# Design review: a minibinder against a DUF4406 protein

The target was a DUF4406 domain-containing protein from Bacteroidota, and the sequence used may be just one domain of it. The modelled site lay on its helices, where hydrophobic and charged side chains sit close together.

Target sequence: MKIYISGQITGLKEKEAKIYFDRAEKMLLEKGYNPVNPMRINPPIKNKSWKDYMIDDLRLLFDCEAIYLIDNWQMSKGARIEYYIAKELGMSIIETIE

Starting minibinder, 63 residues: VPPSLRAERRLARYVRAARERGIPITRRFFDFALAAFDAGPDLSIEEFYESFYRDEFERLRRQ

Backbone model:
């Protein structure tokens, strides 16, 4: 199952956000899933706009079957947008893996 | 639905409709979709795309 990782980036230091996304990626790998980590695939680049990141990340989301929501996701406009798109596309919404 | 979430939901519906129609999600498409929220009442999916394509057609005509 290909799972897009979604969570807060804006409002956190880049290093802190990367820790949360990498941790989620490791956990999903350990459970036998196929995680898609947008912070690893589309890393921060100077002079790249928020909207350009969103467009690139949406391309990754469209290739996934499910979305995994990191606990902080509701605090992020980008993550909320990804959540509602996933809902409209009928993707599985995952907040916990057990 | 809280007012702060209405724009995100509307954008998601436009994106879904674009994907179903094979329309690329470009920076210009995303900017146009976001600007539609600031313009006032909700557009139907058809109204949104008619407006977007009319604007895109006019831009290409000027070339």
């Amino acid at each position: 199952m290909k799972i897009y990782i979604s969570g807060q980036i804006t409002g956190l230091k880049e290093k802190e956000a990367k820790i949360y996304f990498d941790r989620a990626e490791k956990m999903l790998l350990e459970k036998g899933y196929n995680p898609v980590n947008p912070m690893r695939i589309n890393p921060p680049i100077k002079n790249k706009s928020w909207k350009d990141y969103m467009i690139d990340d949406l391309r990754l989301l469209f290739d996934c079957e499910a979305i995994y929501l990191i606990d902080n996701w509701q605090m992020s406009k980008g993550a909320r947008i990804e959540y509602y798109i996933a809902k409209e596309l009928g993707m599985s919404i995952i907040e916990t893996i057990e | 639905v809280p007012p702060s979430l209405r724009a995100e939901r509307r954008l998601a519906r436009y994106v879904r409709a674009a994907r179903e129609r094979g329309i690329p999600i470009t920076r210009r498409f995303f900017d146009f979709a976001l600007a539609a929220f600031d313009a006032g009442p909700d557009l139907s999916i058809e109204e949104f795309y008619e407006s977007f394509y009319r604007d895109e057609f006019e831009r290409l005509r000027r070339q």

The site drew on two stretches of the target, K51 to F62 and K77 to L89. Nothing was measured in a laboratory: all structures were predicted, and each effect was judged from the computed interface. Every design was made from, and compared with, the working design, meaning the best one up to that point.

## Helix 1 of the starting binder

The first design made L11N and R13M in binder helix 1. Neither original residue had contacts that could be assigned, because the starting binder could not be placed reliably on the target. The pair was predicted to bind worse and was dropped. The variant's placement was also uncertain, so no contact explained the result.

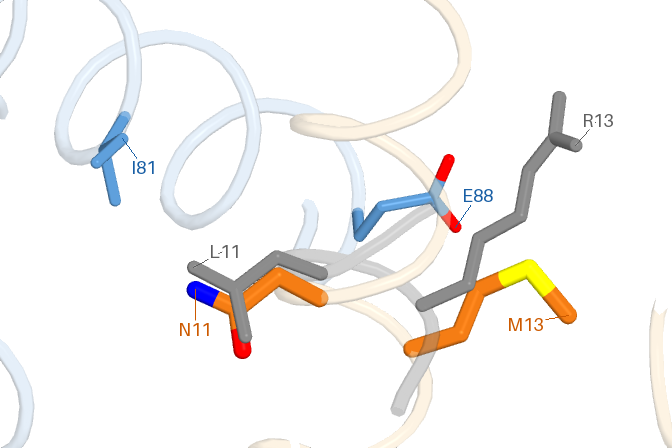
Binder substitutions R13M and L11N, with old side chains in gray, new ones in orange and target I81 and E88 in blue. Only one of the repeated predictions is pictured each time, with dashes for its possible hydrogen bonds; the text follows the consensus of the predictions, so the two can differ.

L5P, L11H and R13K changed the same helix, again with no dependable starting contacts. The calculation disfavored this design, and it was set aside. It too lacked a clear position on the target. Proline may have disturbed the helix, or losing L11 may have hurt both designs, but neither change was tested alone.

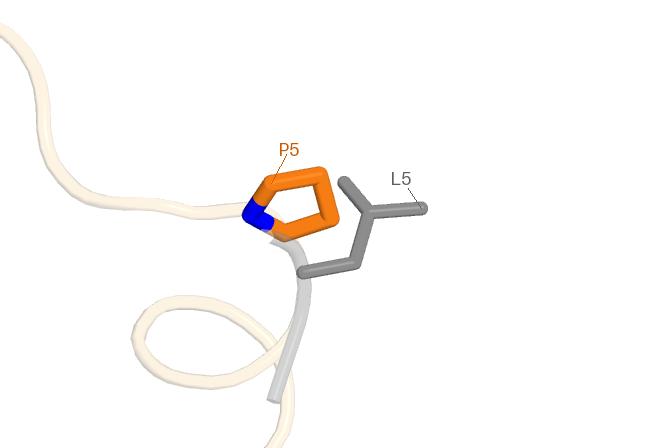
Binder substitution L5P, with the old binder laid onto the new pose and no target residue near enough to draw.

## Helix 2 and the surface around target I55

F30W enlarged an aromatic residue in binder helix 2 whose partners were still undefined. It was predicted to strengthen binding and became the working design. The binder now took a definite position, with W30 against target K51, M54, I55 and L58. The indole probably gave this largely hydrophobic patch a surface to settle against.

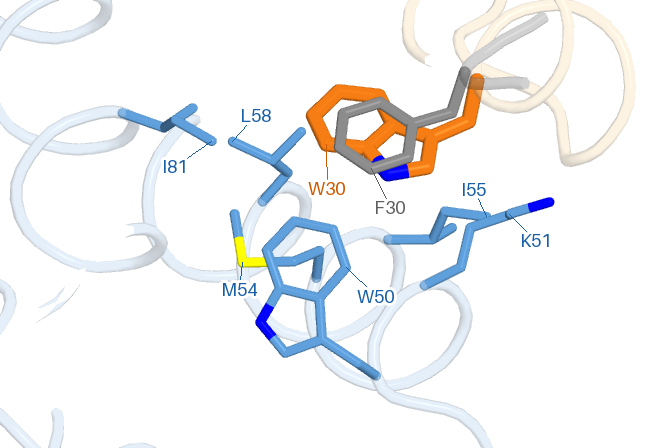
Binder substitution F30W among target W50, K51, M54, I55, L58 and I81.

## The surface around target Y84 and F62, and the periphery

The next design combined L5M and R19M in helix 1 with I25A in the following loop. Binder L5 had rested on target Y84, R19 on target F62 and L89, and I25 on target F62. The combination was predicted to weaken binding and was not kept. The binder could no longer be placed with confidence. Trimming I25 to alanine may have removed useful cover from F62, although the other substitutions could have contributed.

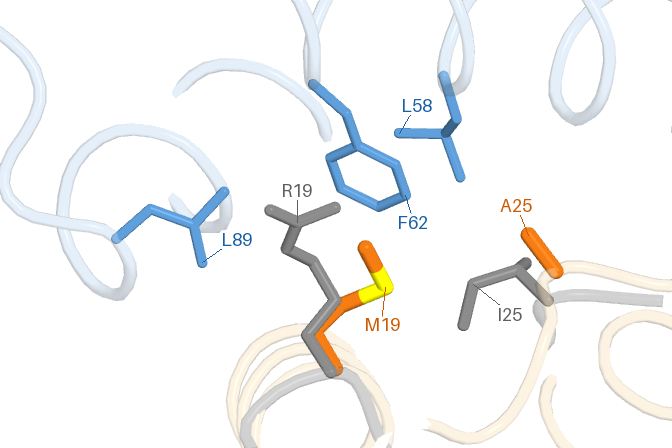
Binder substitutions I25A and R19M near target L58, F62 and L89, with the variant laid onto the earlier design's pose.

E8Q, R9E and A12L altered helix 1 residues that all lay against target Y84. Binder E8 also formed a salt bridge with target R80, and A12 touched target I85. This design was predicted to bind far worse and was discarded. No reliable arrangement of the complex remained. Leucine may have been too large for the space alanine occupied, but the charge changes offered equally plausible explanations.

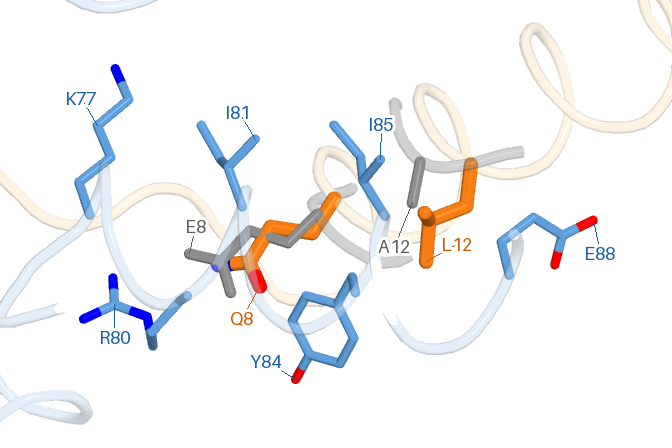
Binder substitutions E8Q and A12L with target K77, R80, I81, Y84, I85 and E88.

S4E in helix 1 and Y49F in helix 3 replaced residues that had no consistent contact with the target. The calculation favored the pair, and both were carried forward. Neither new side chain found a steady partner, yet the interface shifted. Binder W30 left target K51 and M54 for F62, binder A12 reached target E88, and binder L34 lost target W50. Binder R27 also came near the like-charged target R59. The benefit appeared indirect and could not be assigned to either substitution.

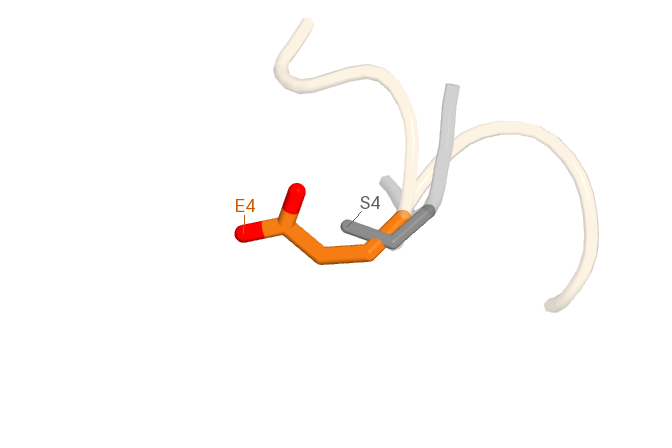
Binder substitution S4E, with no target residue close enough to be shown.

I25L moved the branch point of the loop side chain that rested on target F62. Predicted binding was essentially unchanged, so the working design kept isoleucine. Leucine held the same contact, while binder R27 moved away from target R59. Either aliphatic shape seemed able to cover the aromatic ring.

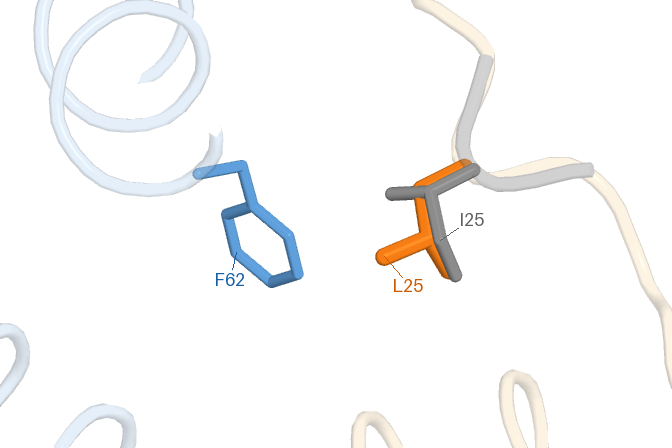
Binder substitution I25L beside target F62.

## Helix 2 beside target K77 and I81

F37M replaced a helix 2 ring that had leaned on target K77 and I81. The substitution was predicted to be advantageous and was retained. Methionine kept only the I81 contact, and elsewhere binder L5 gained one with target R80. A slimmer, flexible side chain may have let the neighboring parts of the binder sit more comfortably on this target helix.

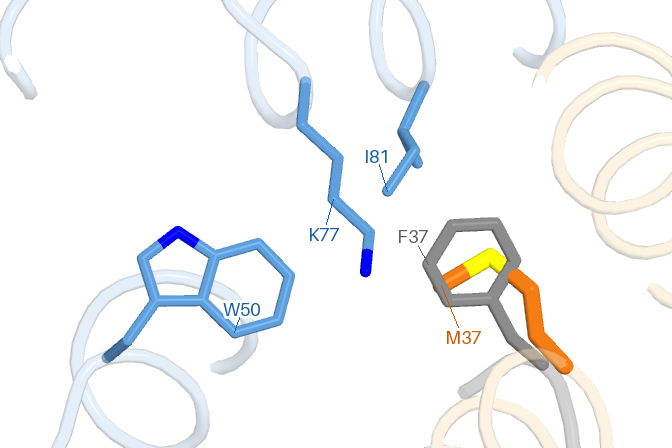
Binder substitution F37M with target W50, K77 and I81.

L34K, A35L and M37I came together in helix 2. Binder L34 had lain against target K51 and I55, A35 had grazed K51, and M37 had touched target I81. The calculation strongly disfavored the design, and it went no further. The new K34 sat near target K77, another positive charge, while L35 and I37 had no lasting contacts. Binder R27 also lost its salt bridge with target D56. Lost hydrophobic packing and added repulsion were the likely causes.

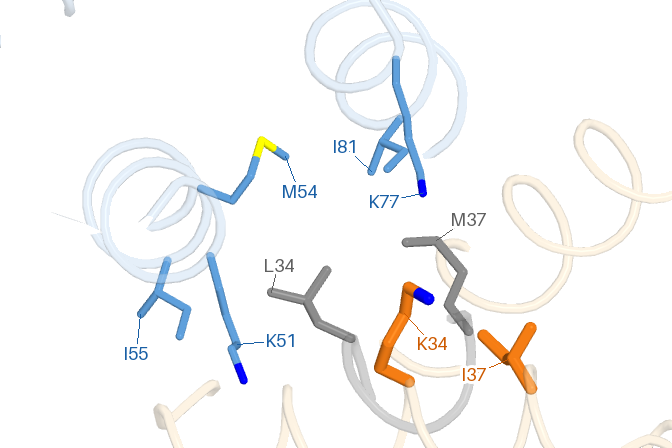
Binder substitutions L34K and M37I with target K51, M54, I55, K77 and I81.

## Helix 1 along target Y84, E88 and L89

R19E reversed the charge of a helix 1 residue that touched target L89. It was predicted to bind worse, so arginine stayed. Glutamate still reached L89, but binder L5 lost target R80, binder W30 lost target F62, and binder L34 traded target I55 for W50. The cost may have come from a shift in the whole binder's seating.

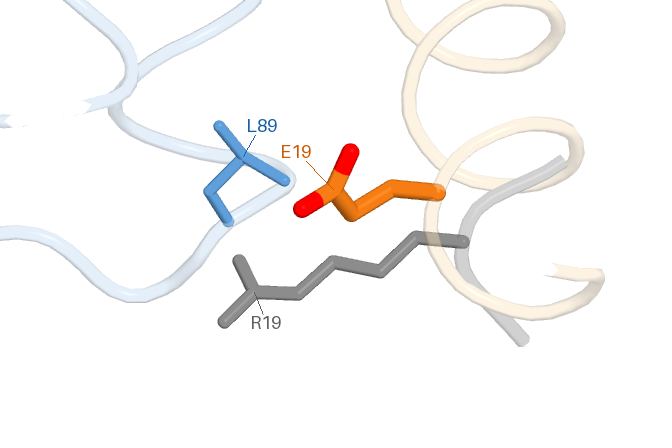
Binder substitution R19E beside target L89.

R9W put a large aromatic where arginine had lain against target Y84. It was predicted to be tolerated, with no clear gain, and was not adopted. Tryptophan kept Y84 and added packing and a hydrogen bond with target E88, while binder E8 lost its contact with Y84. These changes may have offset each other, a reminder that a new hydrogen bond need not improve a prediction.

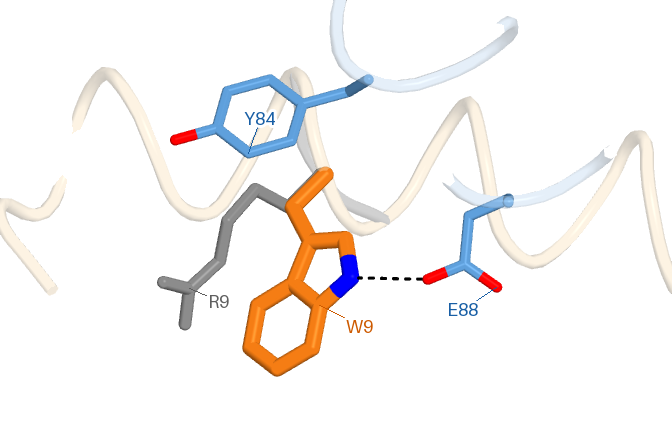
Binder substitution R9W with target Y84 and E88.

E4Q, R9P and R16K spanned helix 1. Binder E4 had brushed target R80, R9 had touched target Y84, and R16 had met target E88. Together they were predicted to be severely damaging and were dropped. P9 and K16 kept those partners, but Q4 had no steady one, and binder L5 and W30 lost target R80 and F62, respectively. Proline was a natural suspect because it interrupts helical hydrogen bonding, though its effect was not isolated.

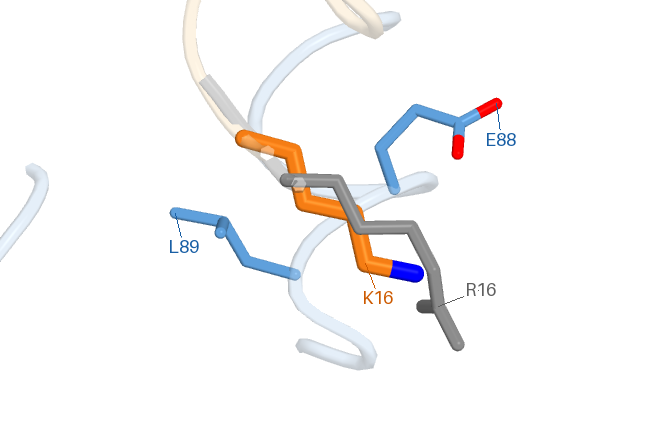
Binder substitution R16K with target E88 and L89.

## The helix 1 tip and the patch around target L58

E4S, W30F and M37F restored starting residues, leaving only Y49F in place. Binder E4 had been at the edge of target R80, W30 had covered target I55, L58, F62 and I85, and M37 had met target I81. The reversal was predicted to weaken binding greatly and was not kept. F30 sat over target W50, K51, M54 and I55, neither S4 nor F37 held a contact, and the salt bridge from binder R27 to target D56 disappeared. This agreed with the earlier gains without separating their contributions.

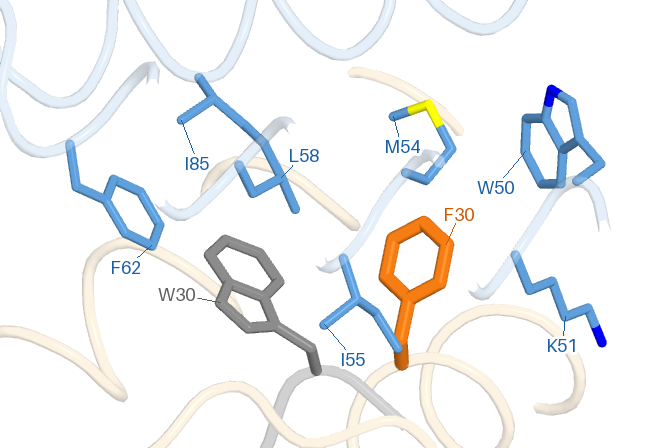
Binder substitution W30F with target W50, K51, M54, I55, L58, F62 and I85.

L5E introduced an acid early in helix 1, where leucine had touched target R80. This design was predicted to bind better and became the working design. Glutamate lay against target R80 and Y84 and hydrogen-bonded to the tyrosine. Binder W30 gained a hydrogen bond to the backbone of target K51, and binder R16 and R19 reached target L89 and F62, respectively, although binder R27 lost its salt bridge. A carboxylate probably suited the neighboring arginine and tyrosine hydroxyl better than leucine had.

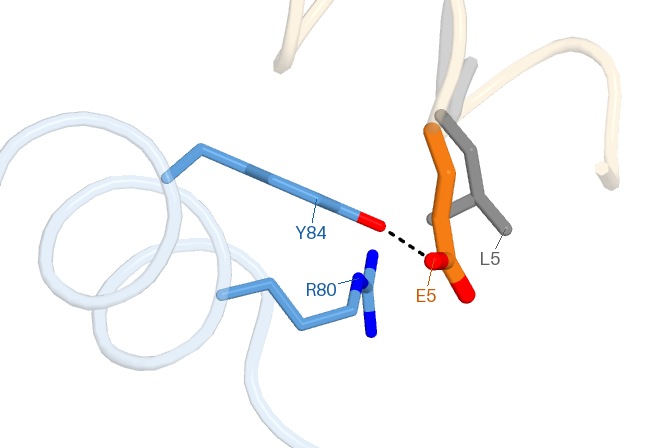
Binder substitution L5E with target R80 and Y84.

W30L was paired with S44T, in a loop that position 44 did not steadily connect to the target. Binder W30 had been touching target K51, M54, I55 and L58, besides making its hydrogen bond. The calculation favored the pair, and both substitutions were kept. L30 gave up that bond and settled on target I55, L58 and F62. Binder A12 regained target E88, V15 reached target L89, and R27 recovered its salt bridge with target D56, while the recent R16 and R19 contacts were lost. Leucine may have fitted the F62 end of the patch better, though a contribution from T44 could not be excluded.

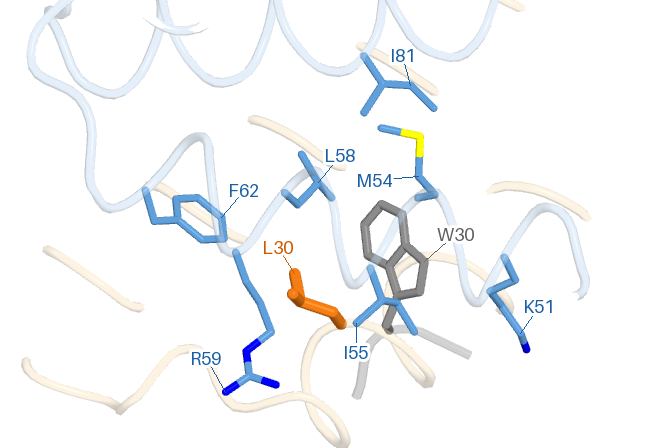
Binder substitution W30L with target K51, M54, I55, L58, R59, F62 and I81.

## The contacts with target Y84 and F62

E8I, R9M and I25L changed helix 1 and the loop together. Binder E8 had lain against target R80, I81 and Y84, with a salt bridge to R80, while R9 had touched target Y84 and I25 target F62. The set was predicted to strengthen binding and was carried forward. All three new residues kept those packing partners, and the L25 contact now included a backbone hydrogen bond with target R59.

Salt bridges formed from binder E5 to target R80 and from binder E4 to target K77, although E5 lost its hydrogen bond to Y84 and binder L11 lost target I81. Isoleucine plausibly suited the hydrophobic surface while the nearby acids took over the charge pairing. I25L alone had been neutral earlier, which pointed toward helix 1 without settling the credit.

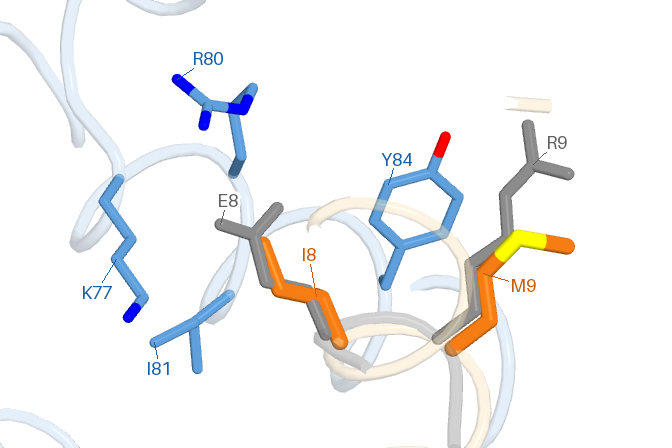
Binder substitutions E8I and R9M with target K77, R80, I81 and Y84.

L30F placed a ring where leucine had touched target I55, L58 and F62. It was predicted to bind worse, and leucine remained. Phenylalanine had the same partners, so the contacts did not explain the loss. Size alone was an unlikely reason, since the larger tryptophan had also been favored over phenylalanine in an earlier background.

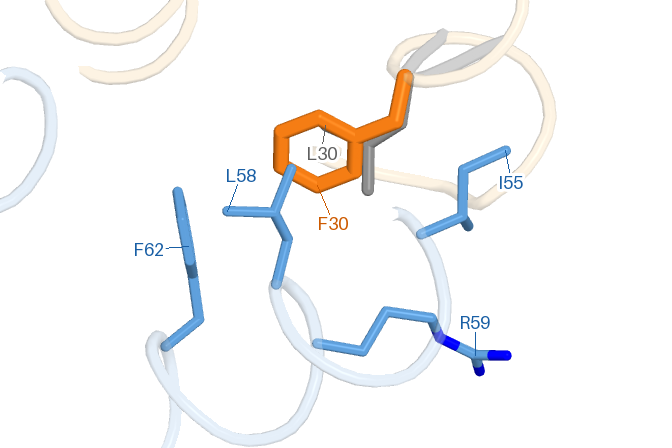
Binder substitution L30F with target I55, L58, R59 and F62.

L25Y changed the loop residue that rested on target F62 and shared a backbone hydrogen bond with target R59. The calculation found little difference, and the working design stayed as it was. Tyrosine kept the F62 contact without the hydrogen bond, suggesting that covering the ring mattered more than the exact side chain or that bond.

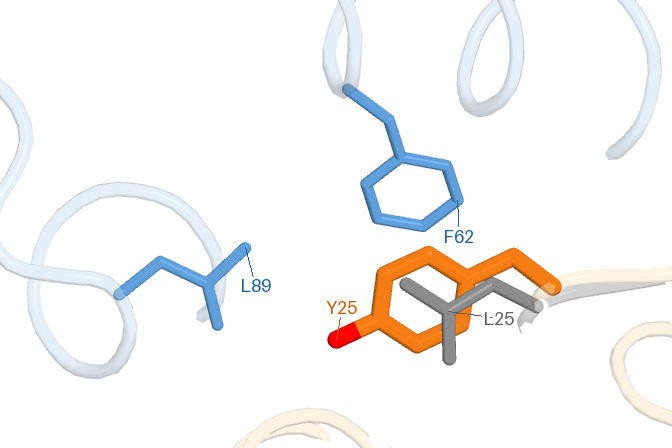
Binder substitution L25Y with target F62 and L89.

## The whole interface

The best design overall was the one produced by E8I, R9M and I25L. It carried S4E, L5E, E8I, R9M, I25L, F30L, F37M, S44T and Y49F relative to the start, was predicted to bind far better, and had a confidently modelled interface.

Final sequence: VPPEERAIMRLARYVRAARERGIPLTRRFLDFALAAMDAGPDLTIEEFFESFYRDEFERLRRQ

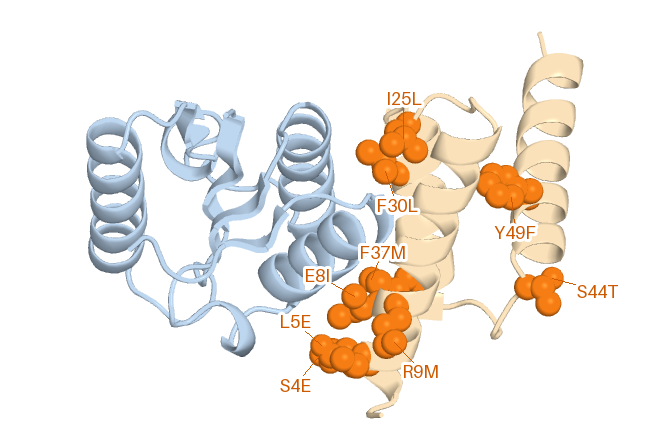
The whole final complex, with the target in pale blue, the binder in pale orange and side chains that differ from the start as orange spheres.

The predictions favored a binder that covered both target stretches with aliphatic side chains. On helix 1, I8, M9, A12 and V15 followed target I81, Y84, I85 and L89, with R19 also meeting L89. On helix 2, L30 and L34 covered target M54, I55, L58 and F62, and M37 met target I81. Leucine was preferred to phenylalanine at binder position 30, as was methionine at 37. Position 25 accepted isoleucine, leucine or tyrosine against target F62, and position 9 tolerated tryptophan.

Around this core, the favored model paired opposite charges. Binder E4, E5 and D38 met the basic patch of target K77 and R80, and binder D31 met target K51. Binder R16 and R27 paired with target E88 and D56, respectively. Positions 15, 27, 31 and 38 were never varied, so their roles rested on the modelled structure alone.

The calculation disfavored glutamate at binder position 19 and phenylalanine at 30 as single substitutions. It also disfavored combinations that put proline in helix 1, enlarged A12, cut position 25 to alanine or placed lysine at 34 near target K77, although none of those features was tested by itself.